Mutating a minibinder against a periplasmic protein

The target is a periplasmic protein from Gammaproteobacteria.

Target sequence: MKITIKIMALLCTCYCLNAYSAAQMDISLTLPEITEGQYHRPYVAVWVEDSHAKHQATIALWREEKGFKWLKDIQRWWRKAGRDDKELVDAMTSATRPAGQYRLTWDGLNQNKQALTAGNYTLLVEVVREHGGRSLVKHPFVLNEKFNTTLAATAETGPITITYQ

Starting binder: QKLSPKKKRKKRKLAEKRKRLLEEAKKFKNEEDAKEFAKRFEYFLEDYEDDDDFNEEDMDRDIDDFFENFRYYLRERRR

The predicted pose of the binder on its target:
Amino acid sequence: MKITIKIMALLCTCYCLNAYSAAQMDISLTLPEITEGQYHRPYVAVWVEDSHAKHQATIALWREEKGFKWLKDIQRWWRKAGRDDKELVDAMTSATRPAGQYRLTWDGLNQNKQALTAGNYTLLVEVVREHGGRSLVKHPFVLNEKFNTTLAATAETGPITITYQ
Amino acid sequence: QKLSPKKKRKKRKLAEKRKRLLEEAKKFKNEEDAKEFAKRFEYFLEDYEDDDDFNEEDMDRDIDDFFENFRYYLRERRR
């Protein structure tokens, strides 16, 4: 049996394992229209933590790029991820959004596009408005176990629908 | 309620910080500023209570960041 055949079989096996690594999570985030007081578009972070509350992946980071609003207002995300990772901040930064409904997708992988260890995780959504409130929404889940749920509105978020397939 | 030694120390530390920072809030001349400070500080403390990955060194840094962030908020407030 030729060595070339064994090498090809090994590479094929590794390739197949990578192809089956993760389910996809779709997140419908609603930013409510708020008419009381002075309205500012919120800063938003959406991310995943493991069972030890360690950051695994940032899905979205919406902030003002010109520096009038600082990332520290997204207190948990900043402490868990952004404070010590400038490359993450630069890679994920996008503009703030007006009130509306937005779709986000998580590929089920960590920030380095690697497979996560099986177990319990938490999806987090943090929404902070200048001159407004803060909402921190958490949804525990088990990696690669399918679900579909709608989380109730909070002070700074509308309903959040999560589909994990 | 039975708490581990680490969680018991965390609870005591947070209670001390809550007490001290509420005293700082009373020093604001502007009542709206004092209310906003207290609100933002309670959000800050609630995040720590709900975090199994507590680190005391990070808390001191985070408190400094909180005060710097609040001073920035006051500067940007126009009316």
């Amino acid at each position: 049996m030729k060595i070339t055949i064994k090498i090809m079989a090994l590479l094929c096996t590794c390739y197949c394992l990578n192809a089956y690594s993760a389910a996809q999570m779709d997140i419908s985030l609603t930013l409510p229209e708020i008419t009381e007081g002075q309205y500012h578009r919120p800063y938003v972070a959406v991310w995943v933590e493991d069972s030890h509350a360690k950051h695994q992946a940032t899905i979205a980071l919406w902030r003002e790029e010109k520096g009038f609003k600082w990332l520290k207002d997204i207190q948990r995300w900043w402490r868990k991820a952004g404070r010590d990772d400038k490359e993450l901040v630069d890679a994920m930064t996008s503009a703030t959004r007006p009130a509306g409904q937005y779709r986000l997708t998580w590929d089920g992988l960590n920030q380095n596009k690697q497979a996560l260890t099986a177990g319990n995780y938490t999806l987090l959504v943090e929404v902070v408005r200048e001159h407004g409130g803060r909402s921190l929404v958490k949804h525990p889940f088990v990696l690669n176990e399918k679900f579909n749920t709608t989380l109730a509105a909070t002070a700074e978020t509308g309903p959040i629908t999560i589909t994990y397939q | 309620q039975k708490l581990s030694p680490k969680k018991k120390r965390k609870k005591r530390k947070l209670a001390e910080k809550r007490k001290r920072l509420l005293e700082e809030a009373k020093k604001f001349k502007n009542e709206e500023d004092a209310k906003e400070f207290a609100k933002r500080f309670e959000y800050f403390l609630e995040d720590y209570e709900d975090d199994d990955d507590f680190n005391e060194e990070d808390m001191d840094r985070d408190i400094d960041d909180f005060f710097e962030n609040f001073r920035y908020y006051l500067r940007e407030r126009r009316r």

All structures and binding effects here are predicted by computation, and none has been measured.

Binder D65, in helix 3, only grazes target K72, W78 and R83. What does D65->K do?

Prediction: The modelled interaction gets weaker, and the mutant cannot be placed reliably. Lysine is probably repelled by the two positive target residues. The starting design remains the current lead.

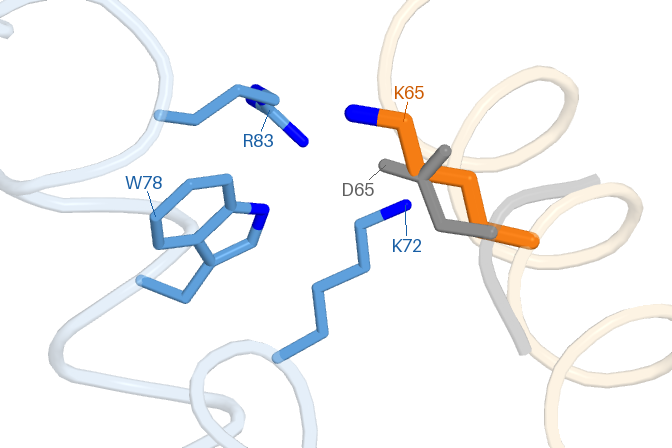
Binder D65->K near target K72, W78 and R83, with the old side chain gray, the new one orange and the target blue. In every panel, a dashed line is a polar contact in that particular model; the description keeps to bonds found in a majority of the models.

In helix 2, binder R40 forms a salt bridge with target D73. What follows from reversing its charge with R40->E?

Prediction: Predicted binding is essentially unchanged. The glutamate rests against target L71, and the original bridge appears dispensable. The current lead keeps R40.

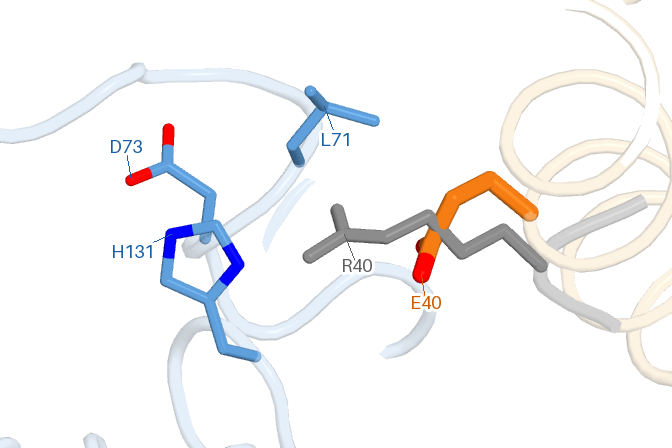
Binder R40->E with target L71, D73 and H131.

Binder D62, in helix 3, lies against target R79 and pairs with both R79 and R83. How does D62->S fare?

Prediction: The modelled interaction gets stronger, and this mutant becomes the current lead. Serine hydrogen-bonds to target R83, while binder D58 gains a salt bridge to that arginine and binder D65 a hydrogen bond to target W78. Removing one of several clustered acids may let the others settle better.

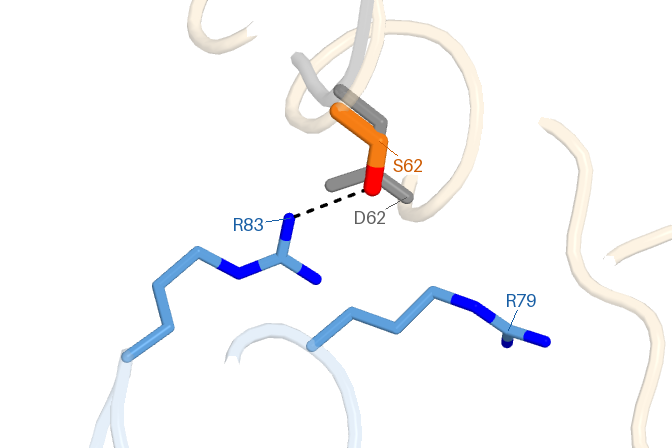
Binder D62->S with target R79 and R83.

At the end of helix 2, binder D50 pairs with target K138. What happens with the hydrophobic replacement D50->I?

Prediction: Predicted binding is reduced, so D50 stays. Isoleucine touches target K138 but cannot balance its charge, and binder D53 loses its bridge to target K80. New contacts elsewhere apparently do not compensate.

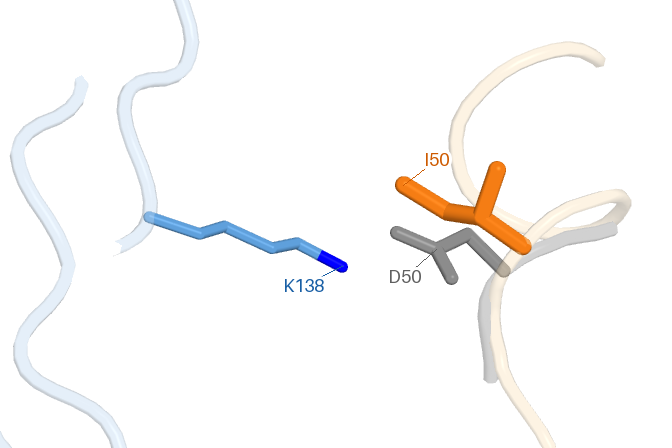
Binder D50->I with target K138.

Binder N69, in helix 3, leans on target K72 and hydrogen-bonds to target D73. What comes of shortening it with N69->S?

Prediction: Predicted binding is improved, and S69 joins the current lead. Serine keeps the hydrogen bond and gives up the packing. A smaller donor may fit more easily, though the contacts alone do not explain the gain.

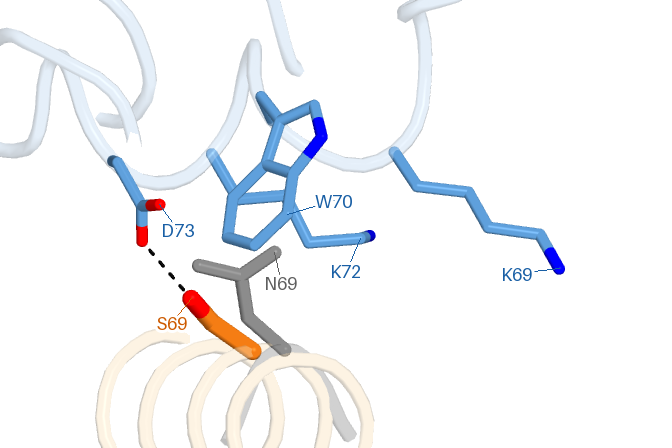
Binder N69->S with target K69, W70, K72 and D73.

One turn along, binder Y72 sits against target K69 and W70. What about a different ring, Y72->H?

Prediction: The modelled interaction holds about steady. Histidine keeps both contacts and adds a hydrogen bond to target W70, suggesting that either ring serves. The mutation is not carried forward.

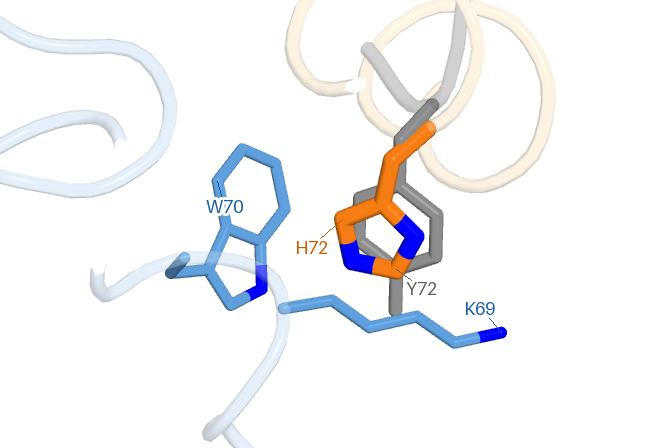
Binder Y72->H with target K69 and W70.

In the current lead, binder D65 bridges to target K72 and R83 and hydrogen-bonds to W78. How does the uncharged D65->M compare?

Prediction: The modelled interaction gets much weaker, and D65 is retained. Methionine merely lies against target R83, with all three polar links gone. So avoiding a positive charge is not enough, and the carboxylate itself seems to matter.

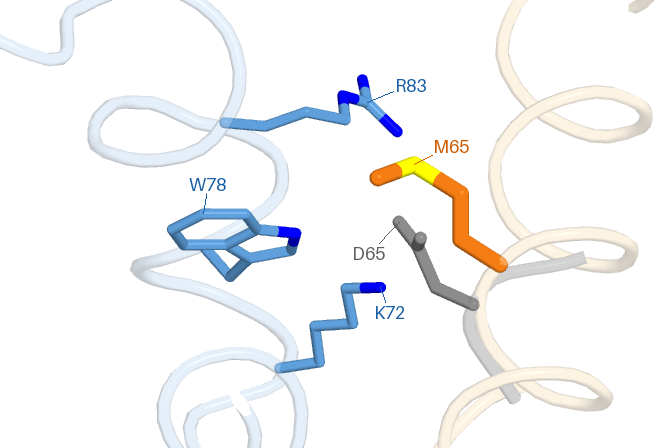
Binder D65->M with target K72, W78 and R83.

Binder E68, also in helix 3, forms a salt bridge with target K72. What is the effect of the shorter acid in E68->D?

Prediction: There is no real change in predicted binding, and E68 stays. Aspartate makes the same bridge, probably because the flexible lysine can reach either acid.

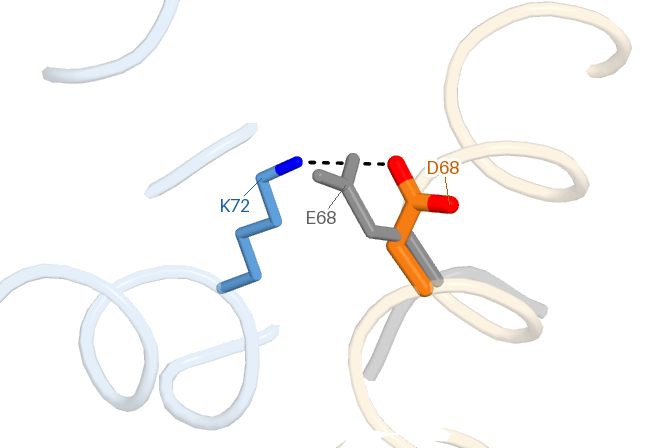
Binder E68->D with target K72.

Binder R61 lies against target R83 and pairs with D84, binder S62 hydrogen-bonds to R83, and binder D65 links to K72, W78 and R83. What does R61->M/S62->K/D65->R do?

Prediction: Predicted binding is sharply reduced, with no trustworthy arrangement of the complex. Two new positive side chains facing a basic surface are a plausible cause, but this mutant cannot apportion the blame. All three mutations are dropped.

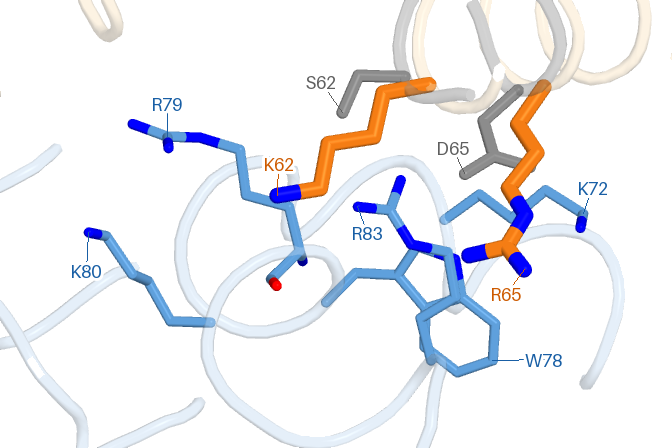
Binder D65->R and S62->K, laid onto the earlier design's pose, with target K72, W78, R79, K80 and R83.

Binder D47 in helix 2 pairs with target R76 and R79, and binder D51 in the following loop with R79 and K80. Binder R75 in helix 3 sits near the like-charged target K69. How does D47->N/D51->Y/R75->V turn out?

Prediction: The modelled interaction gets weaker, leaving the current lead in place. Asparagine hydrogen-bonds to target Q75 and, through backbone, to R79, while the tyrosine and valine find no lasting partner. Removing two acids from a basic patch may be the cost, though no mutation is isolated.

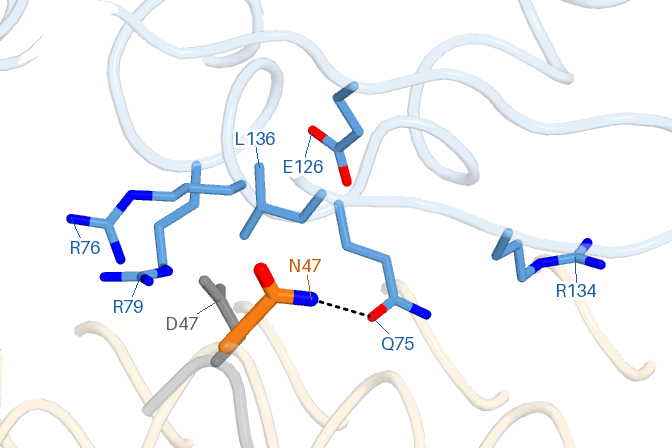
Binder D47->N with target Q75, R76, R79 and R134.

Binder D65 still connects target K72, W78 and R83. What does D65->R do on its own?

Prediction: Predicted binding is greatly reduced, and the mutant's position on the target is uncertain. Like lysine and methionine, arginine removes a well-placed acid, and it probably adds repulsion. This alone could account for the result of R61->M/S62->K/D65->R. D65 stays.

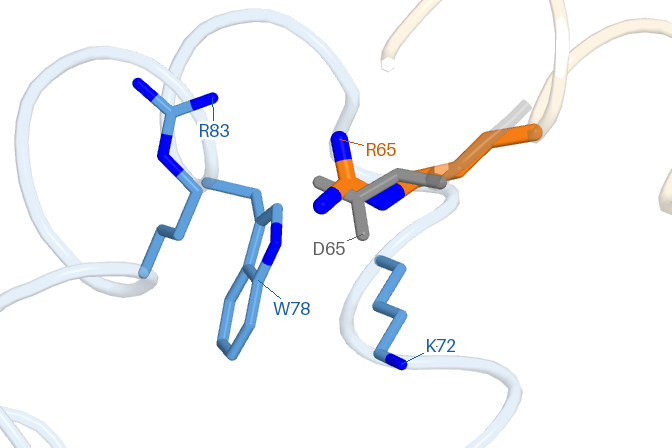
Binder D65->R with target K72, W78 and R83.

Binder D47 rests on target R76 and bridges to R76 and R79. What happens with the single mutation D47->S?

Prediction: Predicted binding is much the same, and the current lead keeps D47. Serine reaches both arginines through backbone hydrogen bonds and adds another hydrogen bond to R79. These seem to stand in for the bridges, so a charge is not essential here.

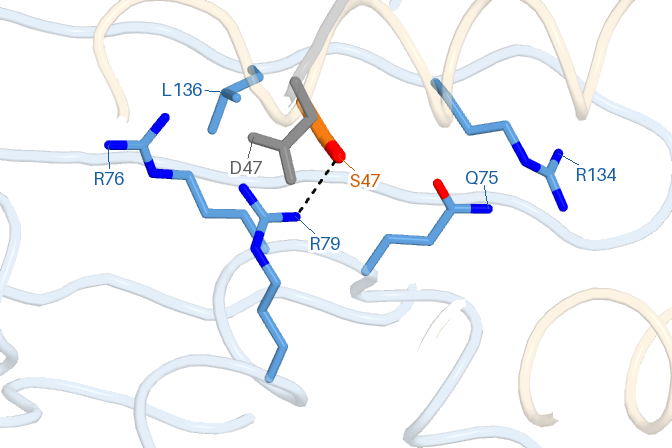
Binder D47->S with target Q75, R76 and R79.

Binder F44, in helix 2, just brushes target Q75. What comes of adding a hydroxyl with F44->Y?

Prediction: The modelled interaction is neither stronger nor weaker to any clear degree. Tyrosine lies more fully against target Q75, but its hydroxyl gains no hydrogen bond to the target. F44 remains.

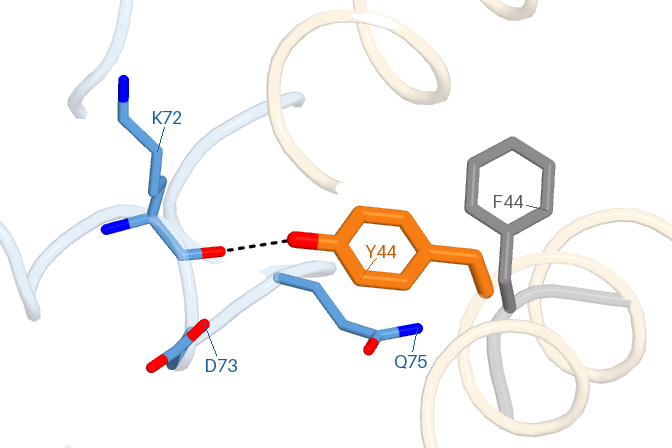
Binder F44->Y with target K72, D73 and Q75.

Binder Y43 in helix 2 lies on target R134, binder D52 in the loop has no stable partner, and binder Y72 touches target K69 and W70. How does Y43->F/D52->P/Y72->N fare?

Prediction: Predicted binding is improved, and all three mutations enter the current lead. Phenylalanine stays on target R134, proline meets target A53, and asparagine keeps contact with W70. Binder E76 gains a bridge to target K69, although binder R40, D65 and E68 each lose one. Proline may steady the loop, but the gain belongs to the set.

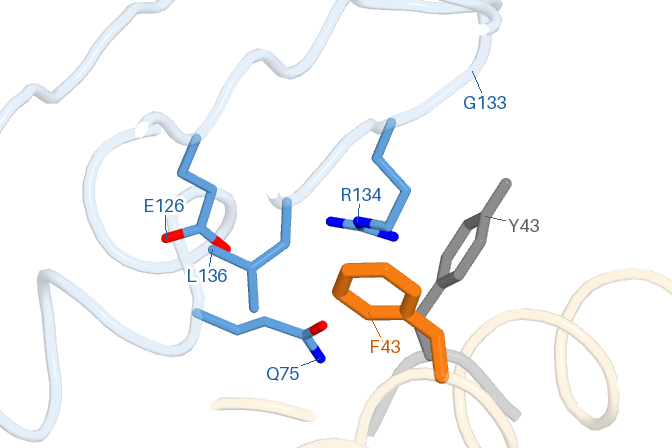
Binder Y43->F with target Q75, R134 and L136.

Binder E76, late in helix 3, pairs with target K69 and touches W70. What is the effect of E76->Y?

Prediction: Predicted binding hardly moves, so E76 stays. The ring lies against both target residues, and binder R40 and R78 pick up salt bridges, which together may offset the lost charge pair.

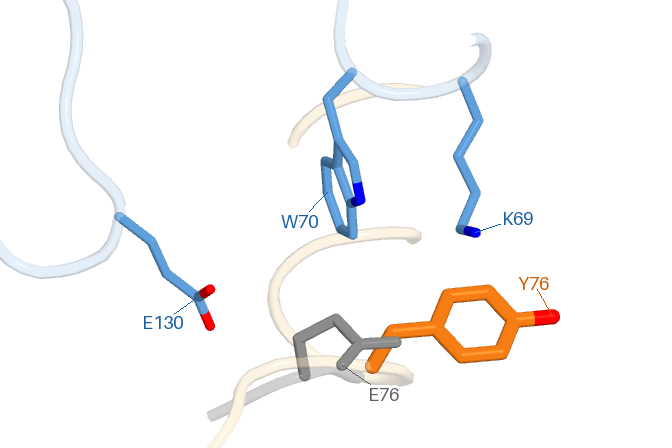
Binder E76->Y with target K69, W70 and E130.

Binder Y48, in helix 2, lies against target R79. What follows from Y48->K?

Prediction: The modelled interaction gets weaker, and Y48 is kept. Lysine still touches target R79 but brings a like charge beside it. An aromatic ring is probably the better neighbour for this arginine.

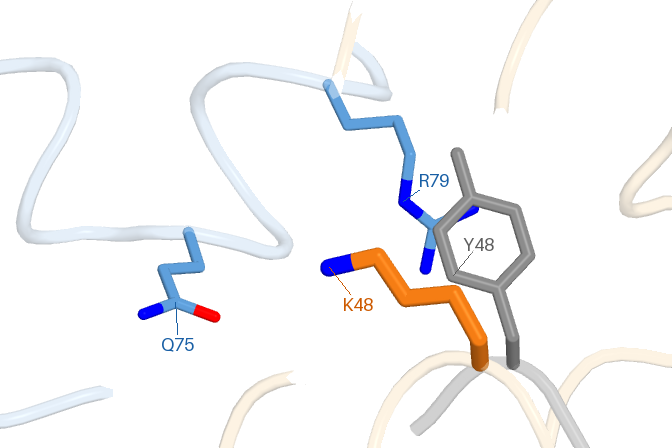
Binder Y48->K with target Q75 and R79.

Binder D47 pairs with target R76 and R79, binder D58 in helix 3 pairs with R83, and binder N72 touches W70. What does D47->N/D58->S/N72->R do?

Prediction: Predicted binding is reduced, and the current lead stands. The new asparagine and serine hydrogen-bond to target R76 and R83 respectively. The arginine touches target K69 and W70 and bridges to D73. Since D47->S was tolerated, losing that charge alone is an unlikely explanation, but the combined shift toward positive charge may hurt.

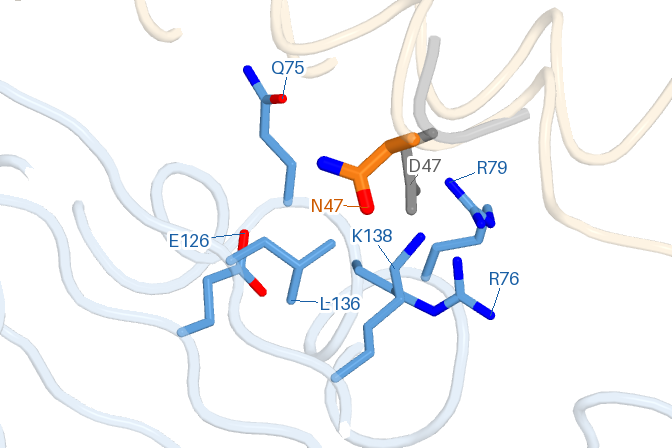
Binder D47->N with target Q75, R76 and R79.

Binder R40 now sits near the like-charged target R134, binder F44 rests on Q75, and binder R61 lies against R83 while pairing with D84. How does R40->E/F44->M/R61->Y turn out?

Prediction: The modelled interaction gets weaker, and none of these mutations is kept. Glutamate gains a bridge to target R134, but methionine and tyrosine only skim Q75 and R83, and the bridge to D84 is gone. R40->E was neutral earlier, so suspicion falls on the other two without singling out either.

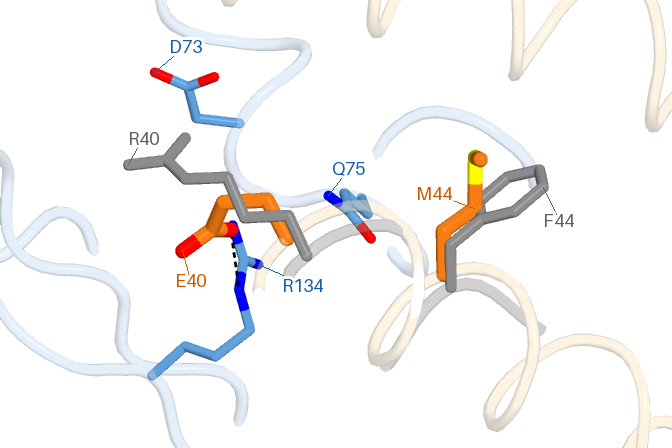
Binder R40->E and F44->M with target D73, Q75 and R134.

The best design overall carries Y43->F/D52->P/D62->S/N69->S/Y72->N. Its predicted binding is far better than that of the starting binder, and its interface is modelled with confidence.

Final binder: QKLSPKKKRKKRKLAEKRKRLLEEAKKFKNEEDAKEFAKRFEFFLEDYEDDPDFNEEDMDRSIDDFFESFRNYLRERRR

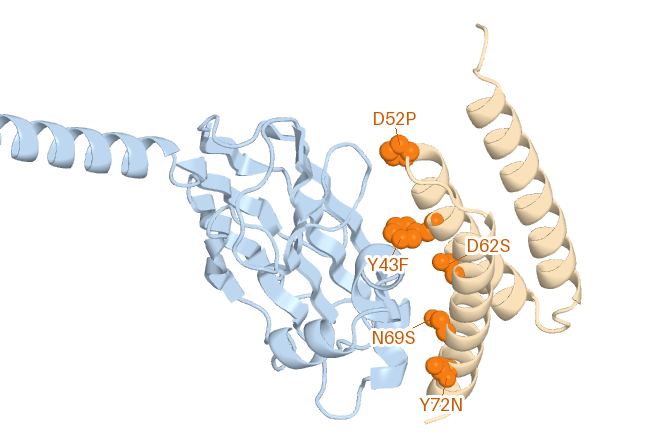
The final complex, with the target pale blue, the binder pale orange and side chains that differ from the start as orange spheres.

What does this target want from a binder? The predictions favor acids facing its basic helical surface, above all binder D65 beside target K72, W78 and R83. Binder D51, D53 and D58 add bridges to target K54, R79, K80 and R83, though none was tested alone. Aspartate is also preferred to isoleucine at binder position 50.

More acid is not always better. The predictions favor serine at binder positions 62 and 69, hydrogen-bonding to target R83 and D73, and tolerate it at 47. Aromatic rings suit binder positions 43, 44 and 48, against target R134, Q75 and R79, while 68, 72 and 76 allow some variety. Binder R61, paired with target D84, and the loop proline at 52 are reasonable to keep, although their separate contributions are unknown. The changes to avoid are replacing D65, putting lysine at 48, and removing several acids at once.